The target was a GFA family protein from unclassified Porticoccaceae.

Target sequence: MLGSCLCGQIKYEVACFDPEISNCHCAMCRKFHGAAFATYGKVQRQDFRWLQGQALILTYQSSITAERGFCRCCGSSLYYKFVGQDDQISIAIGTLDEEPSRSVDNSIFCSSKPLWSVCNTDIPEYQEWRNPA

Starting nanobody, numbered sequentially along the chain: QVQLQESGGGLVQAGGSLRLSCVASGRYSGSGERVWFRQAPGKERKFVAAISEETKILAESVKGRFTISRDNAKNTVHLQMNSLKPEDTAVYYCHSYDRSTIKDYWGKGTQVTVSS

The predicted pose of the binder on its target:
């Protein structure tokens, strides 16, 4: 599956997503994407590669443990990852150029849903993380 | 709102150990990020350790001596401090960043004093 930023200068490839693609309604995701929620799929290191334009990625450390990447040229939000966890990355599904093999499986951080958005209730919902630790 | 309370500080001799605890109350931020900072007299607050859902980060100056862990059932994060040195003397602060509201919460701090 191929993906790219809005301007097309950054391109990547995903072989497969881990199970459970999620809609995240937390305030960080909403502000980073300017949207009611963000859709992320987790990808293992061996299943992901940058094809072009990696040097155009700017990063924002949104907390001590979280890093978010976006295109410096067009602003497309591409990924988030946890600092110190280099074996996986969460891809913003909206940046795919091809349909993923699976649909959204659940919604997380539903306790932070904005009142102005209309939400699908046919999938599992979690108040915060899927597996509260 | 999230309220944070540190405990476990005190006076200890060099080479000793202390275990700090940070209990969160109010909204459940125990599954989110929890961070320890420390501030020595007259110096700026410095990062010590962080724990989140999927990662732990330790400052280079404390790697191998400190560990961070969480007990989600009690909304508590622990900082185990071993092989303490006088330069570890500081007020230790617990911090939580609430990704649901984008607000910072700080505890009042706990004093750690390491004598030679």
């Amino acid at each position: 599956m191929l993906g790219s930023c809005l301007c097309g200068q950054i391109k990547y490839e995903v072989a497969c997503f881990d199970p459970e693609i999620s809609n995240c309604h937390c305030a960080m995701c909403r502000k980073f994407h300017g949207a009611a929620f963000a859709t992320y799929g987790k990808v293992q290191r061996q299943d992901f590669r940058w094809l072009q334009g990696q040097a155009l990625i700017l990063t924002y450390q949104s907390s001590i443990t979280a890093e978010r990447g976006f295109c410096r040229c067009c602003g497309s939000s591409l990924y988030y990852k946890f600092v110190g966890q280099d074996d996986q990355i969460s891809i913003a599904i909206g940046t795919l150029d091809e349909e993923p093999s699976r649909s959204v499986d659940n919604s997380i951080f539903c306790s932070s849903k904005p009142l102005w958005s209309v939400c699908n209730t046919d999938i599992p919902e979690y108040q915060e993380w899927r597996n509260p630790a | 709102q999230v309220q944070l309370q540190e405990s476990g500080g005190g006076l200890v001799q060099a080479g000793g150990s202390l275990r700090l605890s940070c209990v969160a109350s109010g909204r459940y931020s125990g599954s989110g990020e929890r961070v320890w900072f420390r501030q020595a007299p007259g110096k700026e607050r410095k990062f010590v350790a962080a724990i989140s859902e999927e990662t732990k980060i330790l400052a280079e100056s404390v790697k191998g001596r400190f560990t961070i862990s969480r007990d989600n059932a009690k909304n508590t994060v622990h900082l185990q401090m071993n092989s303490l040195k006088p330069e570890d003397t500081a007020v230790y602060y617990c911090h939580s960043y609430d990704r649901s509201t984008i607000k910072d919460y700080w505890g009042k701090g706990t004093q750690v004093t390491v004598s030679s």

All structures here were computed, and every statement about binding is a prediction from a modeled interface rather than a measurement.

Round 1 combined Y28F in the binder's CDR1 with A50T in CDR2 and was predicted to destabilize the complex greatly. Y28 had only grazed the target's E128, and A50 lay at the edge of its I64 and T65. The variant could not be placed reliably on the target. Threonine's branched side chain may have crowded that loop, although Y28F could also have contributed.

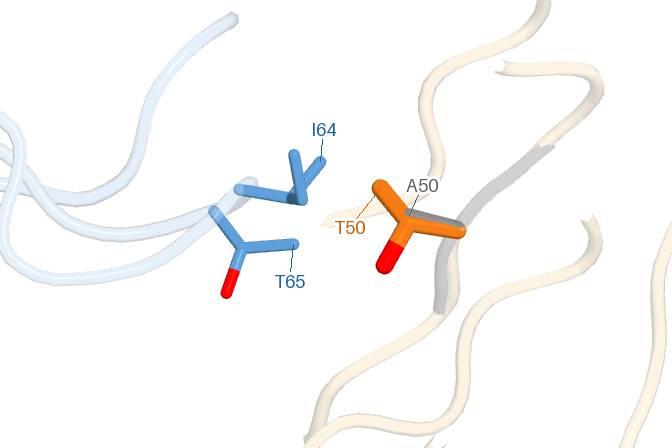
A50T overlaid on the earlier design's pose near target I64 and T65, with the old side chain gray, the new one orange and target residues blue. These views use one predicted model apiece and draw its polar contacts as dashes; the text counts only contacts that most of the models share.

In round 2, E33T (CDR1) and S100Q (CDR3) were predicted to destabilize the complex severely. E33 had hydrogen-bonded to the target's S63 and T65 and to the backbone of I64 and T65, while S100 had bonded to target S112. No dependable binding mode emerged. Threonine, shorter and uncharged, probably could not reproduce the glutamate's network.

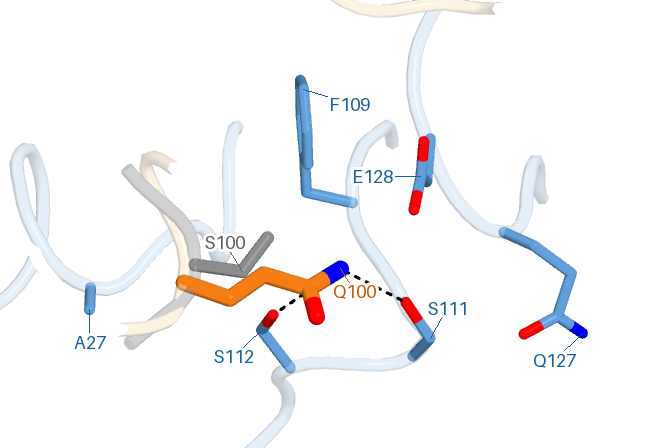
S100Q with target A27, F109, S112 and E128.

Round 3 tested S52L and I57D, both in CDR2, and a large destabilization was predicted. Both original residues had rested against the target's T65, and I57 also against V83. The variant's position was left uncertain. Aspartate put a charge where a hydrophobic contact had been, and leucine added bulk at 52, so either could have been responsible.

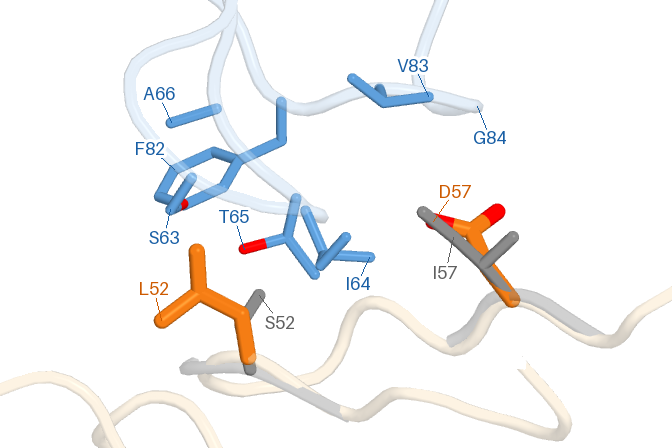
I57D and S52L overlaid on the earlier design's pose near target I64, T65, F82 and V83.

Y28V and S100G, in round 4, were predicted to stabilize the complex. V28 made no lasting contact with the target. G100 bonded to target S112 through its backbone and gained a backbone hydrogen bond with target A27, while binder Y97 gained packing against target S63. Removing the side chain at 100 may have let CDR3 settle closer, though the swaps were not tested separately. Both were carried forward.

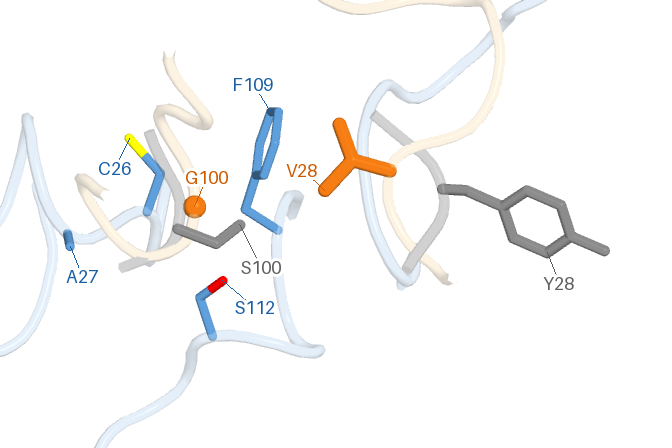
S100G and Y28V, with target C26, A27, F109 and S112.

Round 5 introduced S31L (CDR1) and I57L, which were predicted to destabilize the complex relative to the best design so far. L31 only brushed the target's W129, and L57 kept the isoleucine's contacts with target I64, T65 and V83. Elsewhere, binder S52 and E53 lost their packing on target F82 and W129, respectively. That loosening of CDR2 may have outweighed the gains, which included a hydrogen bond from binder Y97 to target S63.

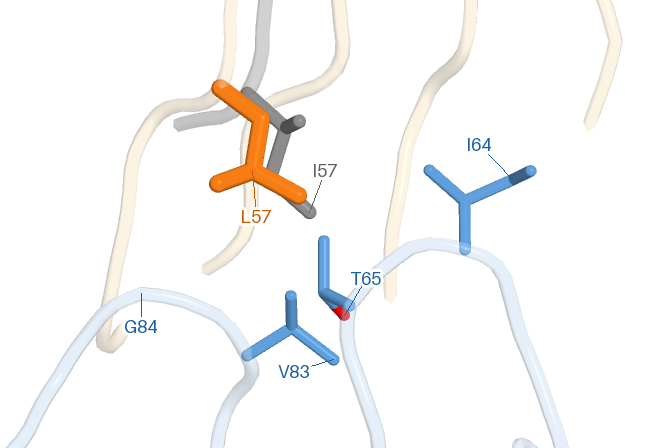
I57L with target I64, T65, V83 and G84.

For round 6, E33D with I102V (CDR3), the prediction was a much less stable complex. D33 kept the glutamate's hydrogen bonds but no longer packed against the target's I64. V102 still touched A27, M28 and K31 in a target helix. Each swap removed one carbon, so looser packing was a plausible cause, but the contacts changed little for so large an effect.

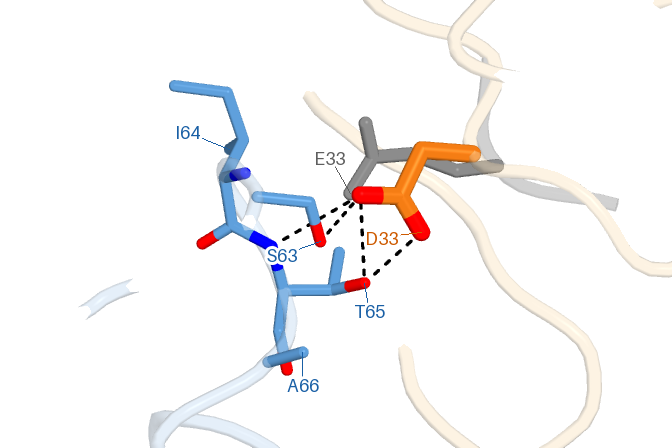
E33D with target S63, I64, T65 and A66.

Round 7 paired A50L with T101V (CDR3) and was predicted to destabilize the complex sharply. A50 had been in contact with the target's I64, whereas T101 had scarcely reached its A27 and S112. Modeling found no convincing arrangement for the variant. As in round 1, a larger residue at 50 may not have fitted beside I64.

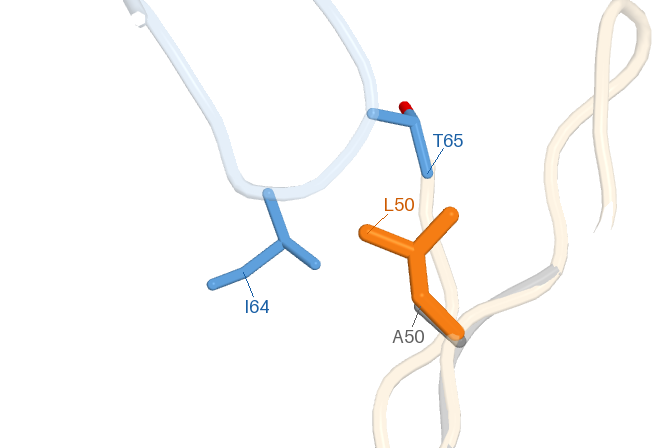
A50L overlaid on the earlier design's pose near target I64 and T65.

The CDR1 swaps R27F and E33Q, in round 8, were predicted to leave the complex far less stable. R27 had formed a salt bridge with the target's E128, which phenylalanine could not make. Glutamine kept the length of E33 but lacked its charge and replaced a hydrogen-bond acceptor with a donor, probably a poorer match for the target's S63–T65 segment. The variant had no well-defined placement.

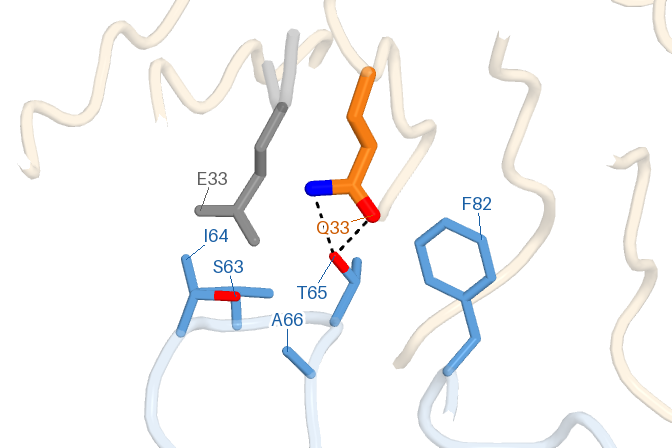
E33Q with target S63, I64, T65 and F82.

Round 9 changed the same positions with R27K and E33Y, and strong destabilization was again predicted. Lysine preserved the positive charge that had paired with target E128, yet the binding mode remained unresolved. This suggested that the greater problem lay at 33, where an aromatic ring replaced a carboxylate closely engaged with the target's hydroxyl and backbone groups.

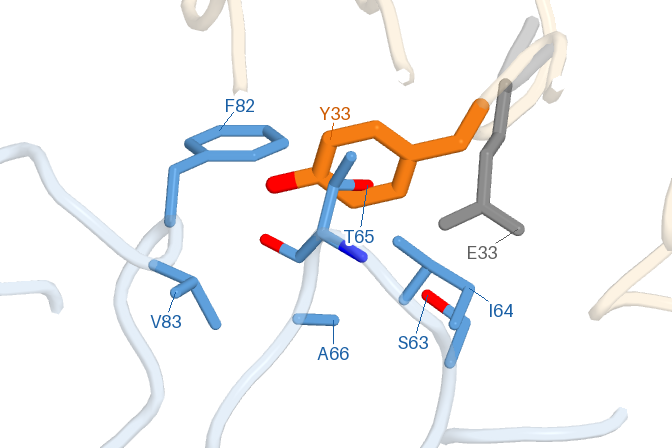
E33Y overlaid on the earlier design's pose near target S63, I64, T65 and V83.

Round 10 brought S29I (CDR1) and E53I (CDR2), a pair predicted to stabilize the complex. Position 29 went from no consistent contact to a glancing one with the target's E128. E53 had packed on and hydrogen-bonded to target W129; I53 gave up the bond but packed against both W129 and F82. A hydrophobic side chain plausibly suited these aromatic residues better than a charged one. The variant became the best design so far.

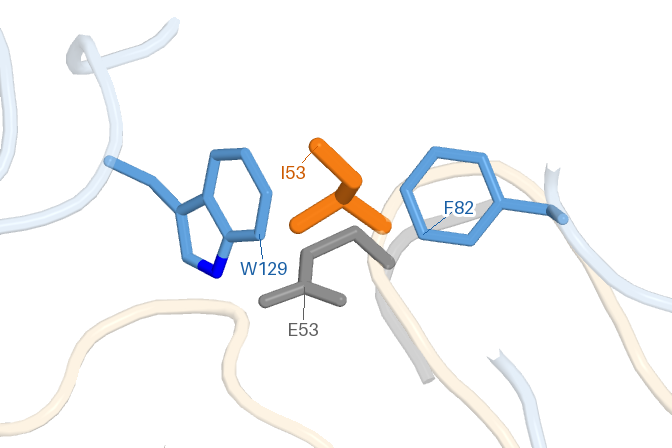
E53I with target F82 and W129.

In round 11, I29K and A50M were predicted to destabilize the complex markedly. Both original residues had made only marginal contacts, I29 with the target's E128 and A50 with its I64 and T65. The variant could not be positioned with confidence. Even flexible methionine may have been too large at 50, although each substitution there had come with a second swap.

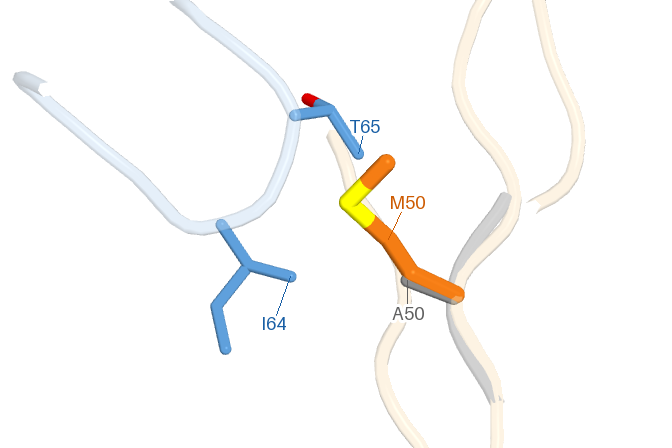
A50M overlaid on the earlier design's pose near target I64 and T65.

A more stable complex was predicted for round 12, which combined I29V and S52D. V29, like the isoleucine, only skimmed the target's E128. D52 retained the serine's packing on target T65 and F82 and added a hydrogen bond to T65. That bond, from a short polar side chain, was the likelier source of the gain. Both swaps were kept.

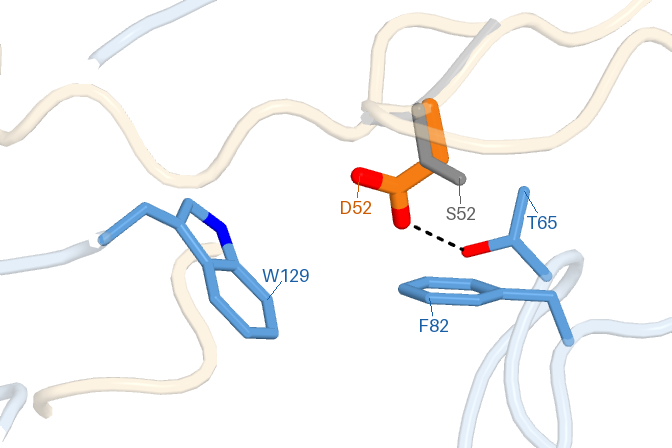
S52D with target T65, F82 and W129.

Round 13 made the swaps E33L and E54L (CDR2) and was predicted to destabilize the complex heavily. E54 had formed a salt bridge with the target's K42, hydrogen-bonded to its Q88 and Q85, and packed on its F82. Leucine side chains could supply neither that salt bridge nor the hydrogen bonds of E33, and no credible binding mode remained.

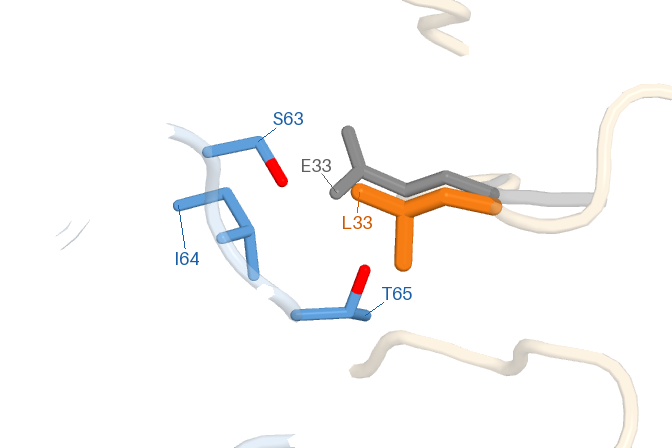
E33L overlaid on the earlier design's pose near target S63, I64 and T65.

With R99Y and I102T in CDR3, round 14 was predicted to destabilize the complex substantially. Y99 kept the arginine's packing on target C26, M28, F109 and W129 and its backbone bonds with A27 and M28. It also removed a positive charge near target R68 and gained hydrogen bonds to target S63 and T65. T102, though smaller and more polar, touched the same helix residues as isoleucine. These contacts did not explain the outcome.

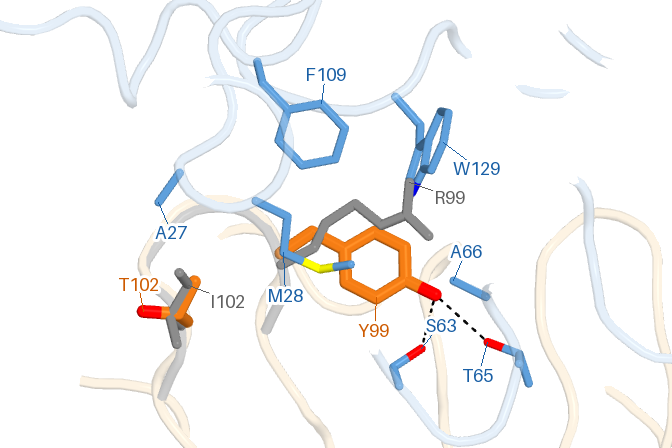
R99Y and I102T with target A27, M28, S63, T65, F109 and W129.

Round 15 tried D52L and I53T, for which a large loss of stability was predicted. L52 reached the target's W129 but lost the hydrogen bond to T65, and T53 no longer packed on target F82. Neighboring binder E54 lost its contacts with target K42, F82 and Q85. A new hydrogen bond from binder S31 to target E128 apparently did not offset this disruption of CDR2.

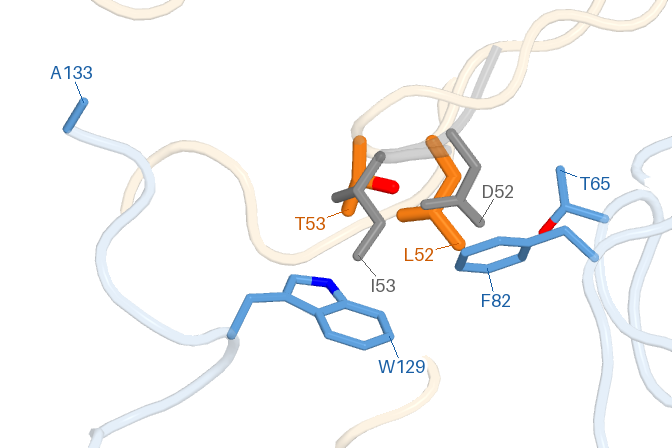
D52L and I53T with target T65, F82, W129 and A133.

The best design overall came from round 12 and carried Y28V, S29V, S52D, E53I and S100G. Its interface was modeled with confidence, and its complex was predicted to be far more stable than the starting one.

Final sequence: QVQLQESGGGLVQAGGSLRLSCVASGRVVGSGERVWFRQAPGKERKFVAAIDIETKILAESVKGRFTISRDNAKNTVHLQMNSLKPEDTAVYYCHSYDRGTIKDYWGKGTQVTVSS

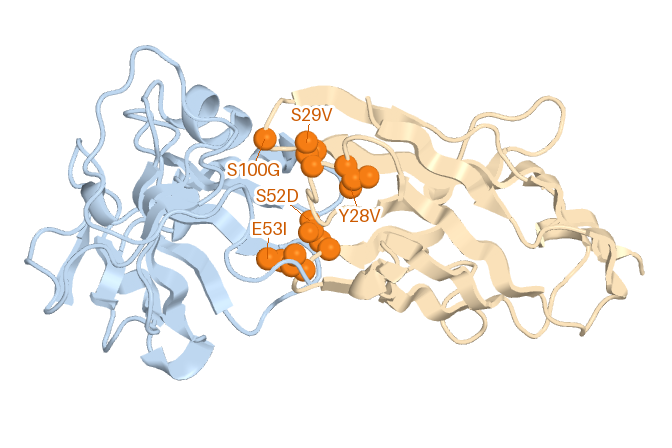
The final complex, with the target pale blue, the binder pale orange and side chains that differ from the start as orange spheres.

Because swaps came in pairs, the preferences at single positions remained inferences. Around the target's S63–T65 segment, the predictions favored glutamate at binder position 33, alanine at 50, aspartate at 52 and isoleucine at 57, with the binder's framework residues V35 and F47 against I64. They favored hydrophobic isoleucine at 53 against target F82 and W129, and glutamate at 54 to pair with target K42. In CDR3, the preferred set was arginine at 99 and glycine at 100, both bonded through the backbone to the target's A27–M28 helix, with isoleucine at 102 packed against it. Peripheral positions 28 and 29 accepted valine. The predictions disfavored variants that replaced E33, even conservatively, enlarged A50, put leucine at 52, changed I57, shortened I102 or removed the charge of E54.